# Shaping a minibinder against a starfish gamma-glutamylcyclotransferase

The starting design was a 79-residue minibinder that laid its first helix across a gamma-glutamylcyclotransferase family protein from a starfish (Asteroidea). All structures and binding effects described here were computed, and none were measured.

Target sequence: MAAFHRLFVYGTLKRGQPNAEQFGPKNGVANYIGQARTVQKWPLVIASQCNIPYLLDREGIGNNIIGEIYEVDDKMLQHCDVFESCPQYYQRTTIQVQLIEDSAGSKVEGNIDDIFVYVLRDFKDFMLELPQYECYDSCGPHGLTYRSRYERLREYANHRLEVMKEKA

Starting binder: MYKVTLQLSEPATIEDTEALRGVKLISMDGKEFIYEVDAISVTEDFVEHLVENLLDSVIDNSVNPEIIPEIESYELEEQ

A model of the two together, with the target as the first chain:
């Protein structure tokens, strides 16, 4: 029997966002479940020259984050771990979310107590000073449209070093 | 189980081999890095992201941070 996992996405993997195609069937199974909001507050910022949304691992600060729930098989979860460069970049952890809508757009209630999410745990202090958002949209009014690493100048291959703490 | 061989544009040496999920560095010799990768299956997208992650790991953990290698080629073999 294939195992399935629930994944909360808040950034470029959301429907209509730049990397939504990563949930395509060639990479595994991903079923859209609906929209949800985080129960605890989290800082969601946009940073680096690639304008990447980061959910910072500082529970209790920021906003209740609106995002999407997918149900994914092991193949897709492994793909997402590679896509997010886990664990050297993002960490996969669990959080609580409150359901907003199901896949048909009908309002629903209920919580999921331990849903997977990717967070940035080891980040530079300036990240907490950036504008904080409730809901990510690459083309939102912030003007920080997502740029993939293939769209930037070659010498900026290490955009991750812009945000991560230096090693001790 | 897969073997990934990277050929870099510049030689590199890394000291800290932080675990990438399902990835183990097997050999490091100048411009050549060989990894063992525990993947359920591979697609073209998976391999492209993996290879980029491996390069970033080399750059981030290099003892010579002023030298920035690029991928010249890579090879994937199923074990």
């Amino acid at each position: 029997m294939a195992a399935f996992h629930r994944l909360f996405v808040y950034g470029t993997l959301k429907r209509g966002q730049p990397n939504a195609e990563q949930f395509g069937p060639k990479n595994g199974v991903a079923n859209y479940i609906g929209q949800a909001r985080t129960v605890q507050k989290w800082p969601l910022v946009i940073a680096s020259q690639c304008n990447i949304p980061y959910l910072l691992d500082r529970e209790g600060i920021g906003n209740n984050i609106i995002g999407e729930i997918y149900e994914v098989d092991d193949k897709m979860l492994q793909h997402c771990d590679v896509f997010e460069s886990c664990p050297q970049y993002y960490q996969r952890t669990t959080i609580q979310v409150q359901l907003i809508e199901d896949s048909a757009g009908s309002k629903v209630e209920g919580n999921i107590d331990d849903i997977f999410v990717y967070v940035l745990r080891d980040f530079k202090d300036f990240m907490l000073e950036l504008p904080q958002y409730e809901c990510y949209d690459s083309c939102g009014p912030h003007g920080l449209t997502y740029r993939s690493r293939y769209e930037r100048l070659r010498e900026y291959a290490n955009h991750r070093l812009e945000v991560m703490k230096e090693k001790a | 189980m897969y073997k990934v061989t990277l050929q870099l544009s510049e030689p590199a040496t890394i000291e800290d081999t932080e675990a990438l999920r399902g990835v183990k560095l097997i050999s490091m010799d100048g411009k050549e890095f060989i990894y063992e990768v525990d993947a359920i299956s591979v697609t073209e997208d998976f391999v492209e992201h993996l290879v980029e992650n491996l390069l970033d790991s080399v750059i981030d953990n290099s003892v010579n941070p002023e030298i920035i290698p690029e991928i010249e080629s890579y090879e994937l073999e199923e074990q």

In helix 1 of the binder, F46 and H49 rested on a target helix carrying H79, V82 and F83, while D56 formed salt bridges with the target's R149 and R160. Loops flanked this contact. The binder's R21 paired with the target's D81, and the backbone at D38 and I40 hydrogen-bonded to the target's Q78.

Each variant was made from, and compared with, the best design so far, called the parent sequence. Mutations always refer to the binder.

## Position 56 and the loop facing P87

D56→Y gave a better predicted binder. The aspartate's salt bridges disappeared, but the tyrosine lay against the target's N158, H159 and R160 and hydrogen-bonded to the backbone of A157. Elsewhere, the binder's E18 settled against the target's P87, and E52 lost a hydrogen bond to the target's Y150. Exposed salt bridges compete with water, so a broad ring covering this surface may have been worth more. This variant became the parent sequence.

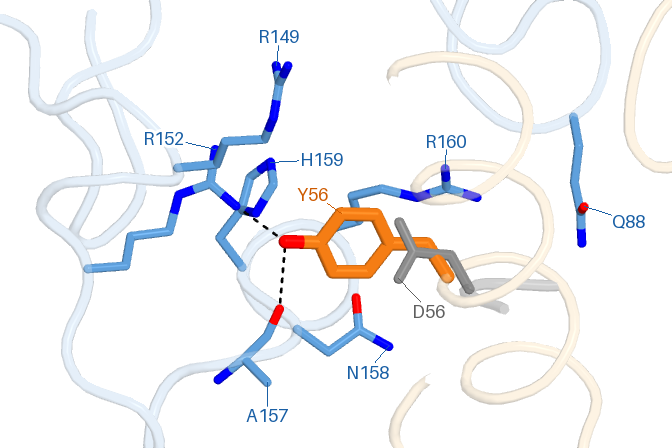
D56→Y near the target's R149 and A157 to R160, with the old side chain in gray, the new one in orange and target residues in blue. These views use one predicted model apiece and draw its polar contacts as dashes; the discussion ignores those that don't recur across predictions.

E15→K + A19→G + G22→N left the binder's predicted hold on the target far looser, and no reliable bound arrangement emerged. In the parent sequence, E15 and G22 had no lasting target contact, and A19 only brushed the target's S85 to Q88 loop. Adding one glycine and removing another could have reshaped the binder's loop, but the three effects could not be separated.

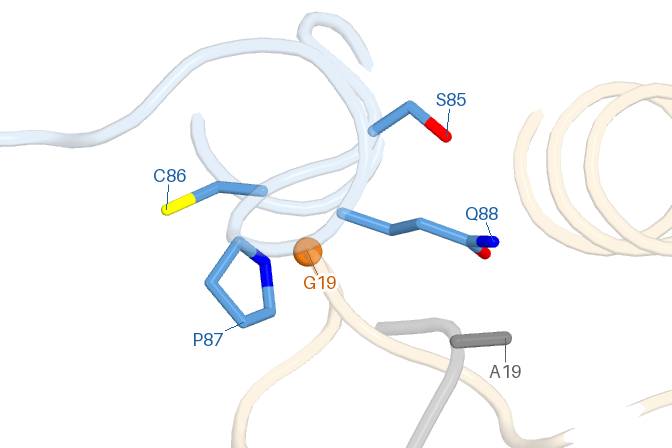
A19→G, overlaid on the parent's pose, beside the target's S85, C86, P87 and Q88.

The E18→R variant was predicted to lose affinity. Glutamate had leaned on the target's P87, whereas arginine only grazed Q88 and K167. The binder's R21 and I40 gained some packing, but S57 lost its hydrogen bond to the target's Q88. Giving up the proline contact and bringing a positive charge toward a lysine may both have cost something.

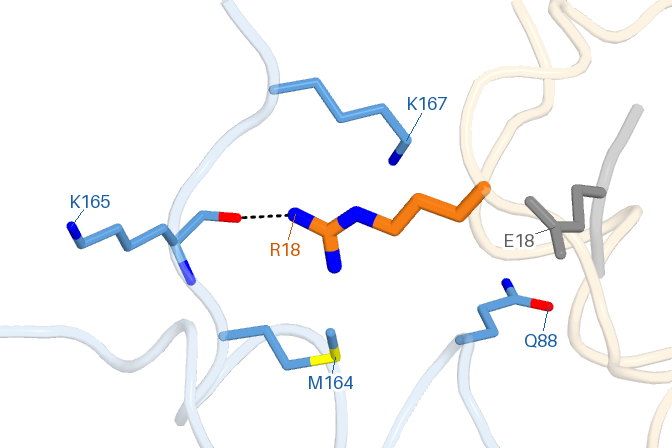
E18→R, with the old binder overlaid on the new pose, near the target's Q88, K165 and K167.

## Helix 1 and the residues before it

The A39→Q + E48→V + Y56→F form gripped the target far less tightly in the model, with no dependable placement. The binder's A39 had sat at the edge of the target's Q78, and E48 had bonded to the target's R149 and Y150. Valine could make neither polar bond and is less comfortable in a helix, while phenylalanine lacked the hydroxyl of Y56. Any of the three mutations might have contributed.

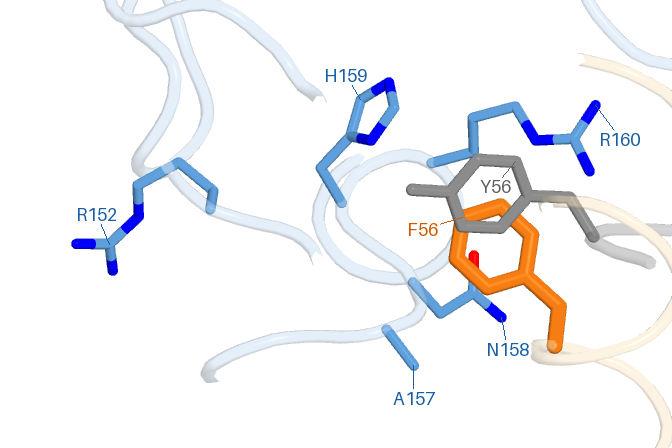
Y56→F beside the target's R152 and A157 to R160.

For D45→E + H49→T + Y56→F, computed affinity was higher than that of the parent sequence. E45 reached the target's K26, which aspartate had only skimmed. H49 had hydrogen-bonded to the target's Q22 and touched F83; the smaller threonine nestled among H79, V82 and F83. F56 lay against the target's Y150 and R160, and the binder's E18, L20 and R21 gained contacts along the target's C86 to Q88 stretch.

No single mutation could take the credit, though phenylalanine at 56 was evidently acceptable in this setting. All three were carried forward.

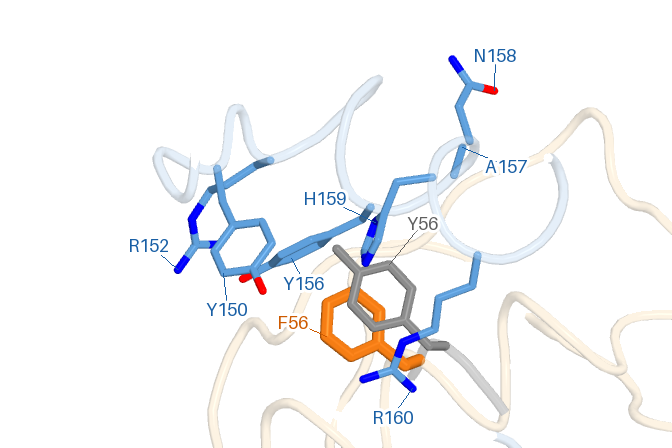
Y56→F among the target's Y150, R152 and Y156 to R160.

Introducing I26→V + T49→H + F56→Y sharply lowered predicted binding. Binder position 26, in a strand, stayed clear of the target. H49 recovered its bond to the target's Q22 but gave up threonine's contacts with H79 and V82, and Y56 touched the target's R160 and hydrogen-bonded to R152. The binder's I40 and L50 also lost their packing against the target's Q78 and V82, suggesting a poorer seat on that helix.

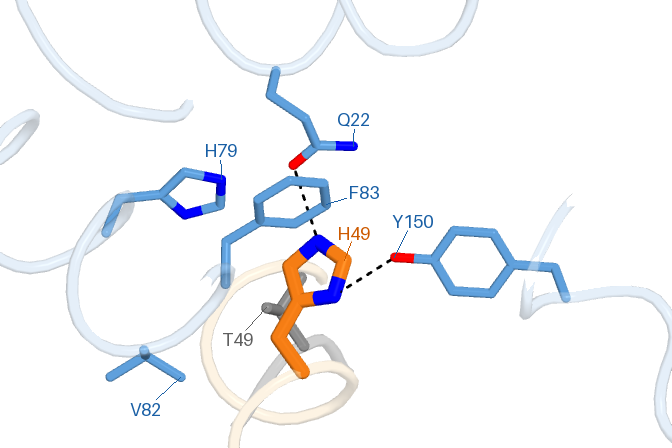
T49→H facing the target's Q22, H79, V82 and F83.

T49→H alone gave a much worse predicted binder, one the model could not place with confidence. This isolated the value of threonine in the current parent sequence. Histidine had been accommodated in earlier designs, so it was not forbidden here, but the compact threonine probably fitted the target's H79, V82 and F83 more closely.

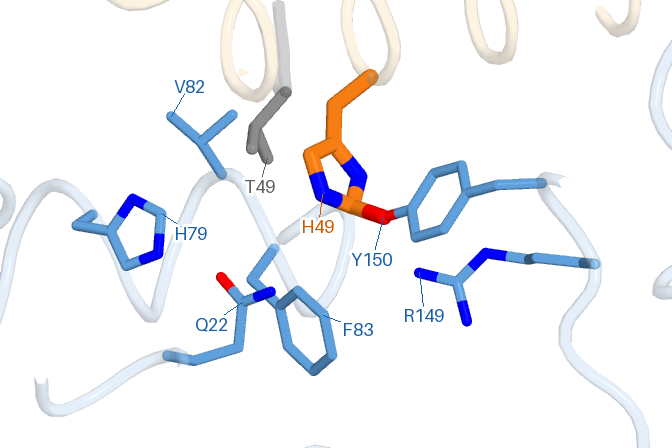
T49→H surrounded by the target's Q22, H79, V82, F83 and Y150.

## The R21 loop and the ends of helix 1

E18→Q + A19→V + R21→A loosened the modelled hold. Q18 lost the contact with the target's P87 and the backbone bond to Q88, while V19 remained as peripheral as alanine. A21 kept the backbone hydrogen bond to the target's C86, which needs no particular side chain, but lost arginine's packing there and its salt bridge with D81. Those losses plausibly outweighed any relief from removing a positive charge near the target's R92, although the mutations were not tested separately.

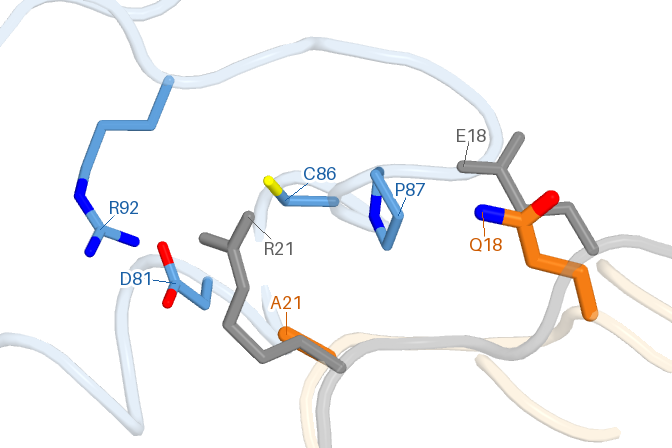
R21→A and E18→Q near the target's D81, C86, P87 and R92.

The E45→D + F56→Y + I59→R variant was predicted to gain affinity. D45 formed a salt bridge with the target's K26, where glutamate had simply made contact. Y56 traded the target's Y150 for H159 and kept R160. R59 lay against the target's A157, which isoleucine had hardly reached, a reminder that arginine's long stem can serve as a packing surface.

The binder's E70 also paired with the target's R154, and N53 bonded to the backbone of the target's F83, while L20 and I40 lost some packing. The gain belonged to the combination, which became the parent sequence.

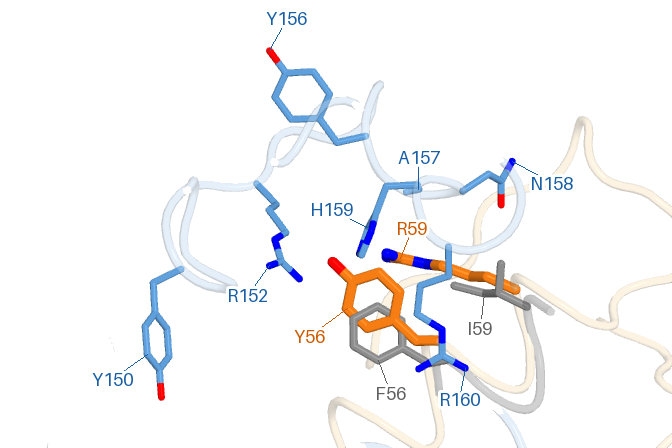
F56→Y and I59→R alongside the target's Y150, R152 and Y156 to R160.

The E15→K form gripped the target about as tightly in the model. Neither side chain made a lasting contact, which probably explains why reversing the charge mattered so little, even as the binder's E18 and L20 picked up contacts with the target's P87 and Q88. The parent sequence was kept.

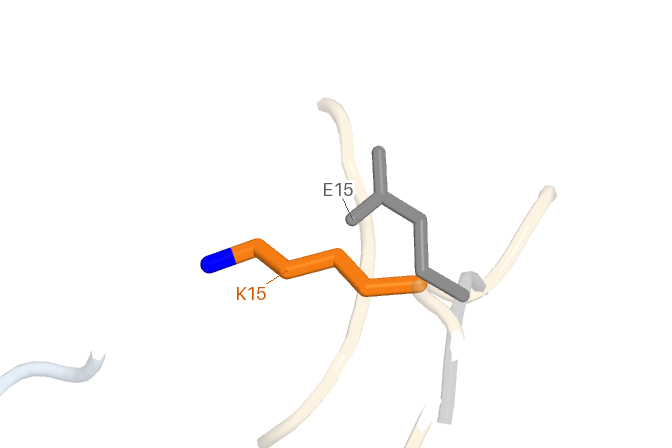
E15→K, with no target residue close enough to be drawn.

## Around the target's Q78, V82 and S85

With E18→D + D45→E + L50→Q, predicted affinity was far lower, and the binder had no trustworthy docked position. E18 had been only marginally in contact in this parent sequence, and glutamate at 45 had been tolerated before. That made L50→Q the main suspect, though an unproven one: it put a polar amide where leucine had covered the target's hydrophobic V82.

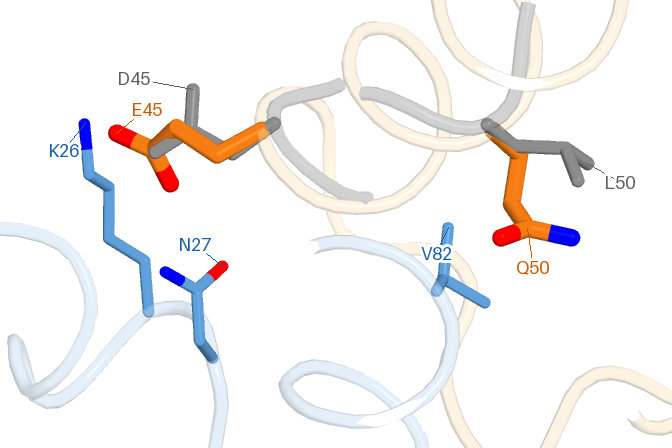
D45→E and L50→Q, overlaid on the parent's pose, near the target's K26, N27 and V82.

Introducing L20→F greatly lowered predicted binding and left the binding mode unresolved. Leucine had rested against the target's S85, right beside the binder's R21. Both side chains are hydrophobic, so shape was the likelier problem, with a larger, rigid ring perhaps crowding the target or distorting the binder's own loop.

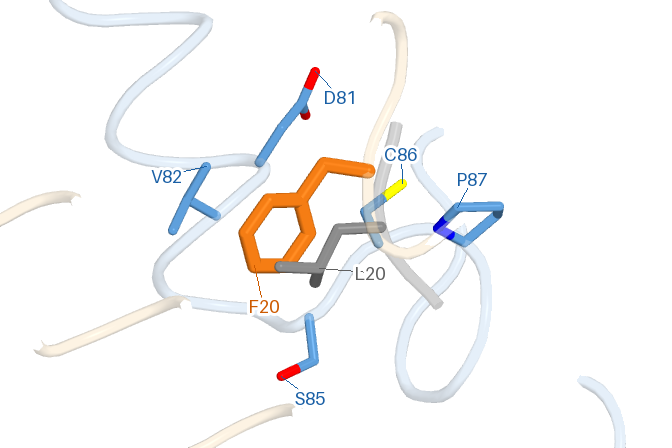
L20→F, overlaid on the parent's pose, near the target's D81, V82 and S85 to P87.

A19→S brought essentially no change in predicted binding. Like alanine, serine only skirted the target's P87 and Q88. The binder's L20 gained a contact with Q88 while N61 lost its hydrogen bond to it. Another small residue seemed acceptable at this edge, but the parent sequence stayed.

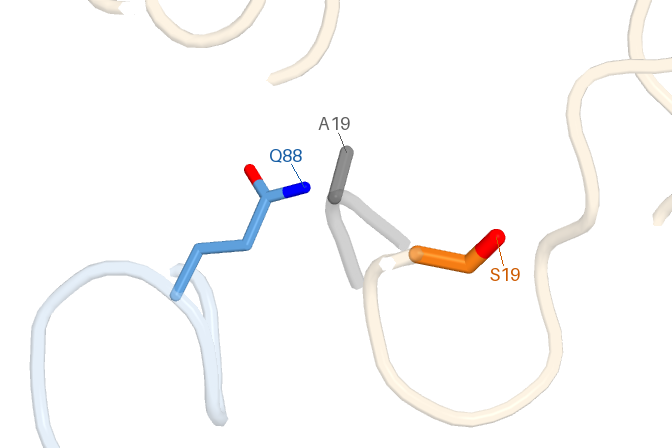
A19→S next to the target's Q88.

A39→E left the predicted hold far looser, with no convincing complex. Alanine's faint contact with the target's Q78 did little to explain so large a drop. However, it sat between the binder's D38 and I40, whose backbones both bonded to Q78, and a longer side chain may have disturbed that arrangement. The earlier variant containing A39→Q was consistent with this reading.

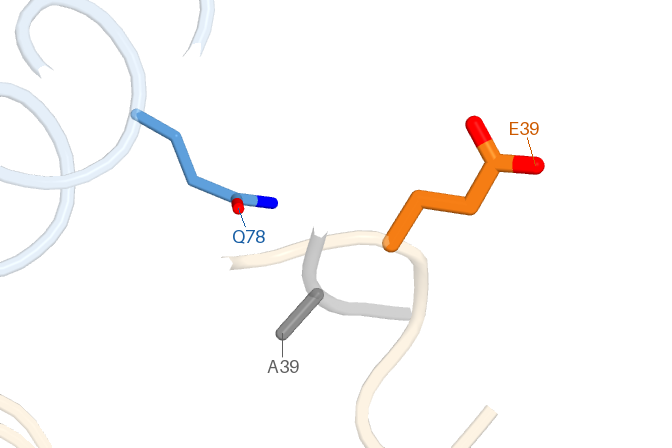
A39→E, overlaid on the parent's pose, beside the target's Q78.

## The charged flanks and F46

The R21→E + E48→R + E52→D variant was expected to lose much of its affinity and had no well-defined pose. E21 would have put a negative charge by the target's D81, replacing a salt bridge with likely repulsion. E48 had no stable contact in this parent sequence, but E52 both leaned on and paired with the target's R149, which a shorter aspartate might not reach.

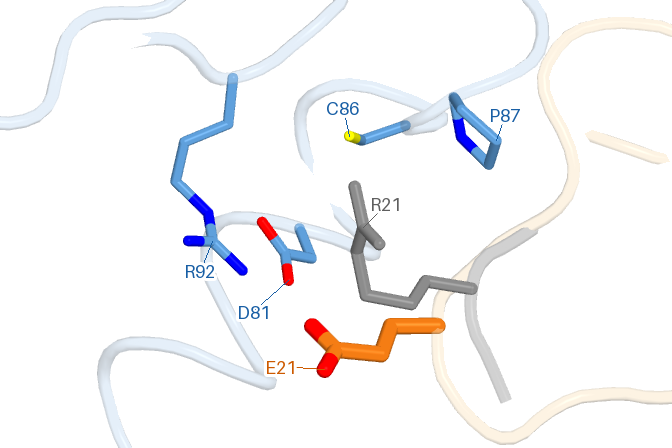
R21→E, overlaid on the parent's pose, near the target's D81, C86, P87 and R92.

The L20→K + F46→L + R59→L form gripped far less tightly in the prediction, and its position on the target was uncertain. All three mutations altered packing residues: L20 had met the target's S85, F46 had spanned Q78, H79 and V82, and R59 had touched A157. Leucine offers less surface than phenylalanine and lysine adds a charge, but the blame could not be divided.

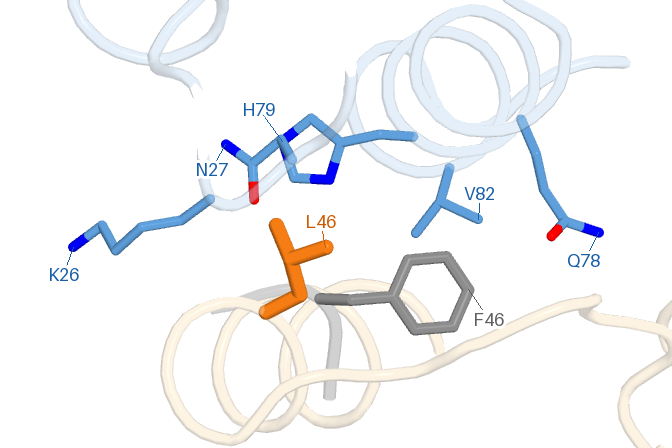
F46→L, overlaid on the parent's pose, facing the target's K26, Q78, H79 and V82.

For E48→Q + E52→D + E70→M, computed affinity was much lower, again without a credible bound arrangement. Methionine could not keep E70's salt bridge with the target's R154, and shortening E52 put the pairing with the target's R149 at risk. Q48 removed another negative charge nearby. Weaker attraction to this arginine-rich flank was a reasonable, if untested, explanation.

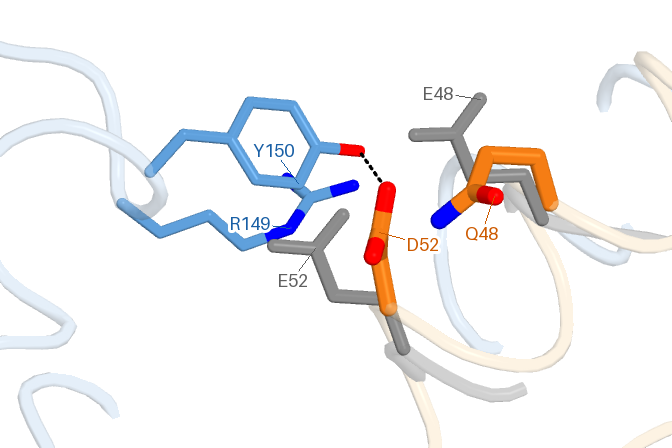
E52→D and E48→Q near the target's R149 and Y150.

## What this target wants

The best design overall was the one produced by E45→D + F56→Y + I59→R. It was predicted to bind far better than the starting design, with a confidently modelled interface, and its net changes were H49→T + D56→Y + I59→R.

Final binder: MYKVTLQLSEPATIEDTEALRGVKLISMDGKEFIYEVDAISVTEDFVETLVENLLYSVRDNSVNPEIIPEIESYELEEQ

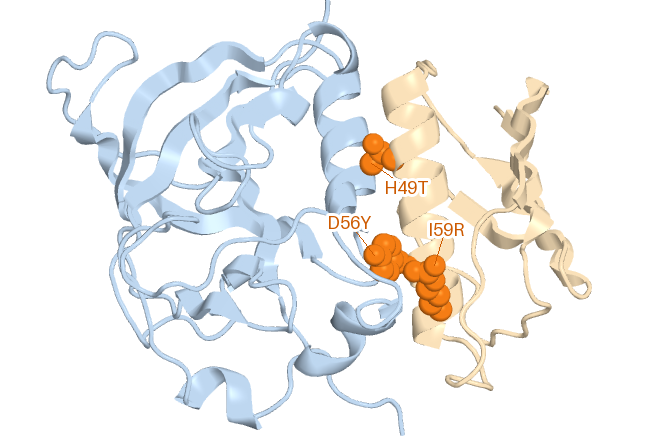
The final complex, with the target in pale blue, the binder in pale orange and side chains that differ from the start as orange spheres.

The predictions favored close packing over the target's H79, V82 and F83, supplied by an aromatic F46, a compact T49 and a hydrophobic L50, with N53 hydrogen-bonding to the adjacent target backbone. Farther along the helix, they favored an aromatic ring at 56 against the target's R160. Tyrosine and phenylalanine both appeared in improved designs, and R59 added contact with the target's A157.

Around that center, the favored design matched charges: binder R21 with target D81, D45 with K26, E52 with R149, D60 with R160 and E70 with R154. Support for these pairs, and for F46 and L50, came from modelled contacts or combined mutations, so their individual worth remained uncertain.

Single mutations gave the clearest warnings. The predictions favored leucine over phenylalanine at 20, alanine over glutamate at 39, threonine over histidine at 49 and glutamate over arginine at 18. Lysine at 15 and serine at 19 made little difference, but at those four sites a bulkier side chain was the thing to avoid.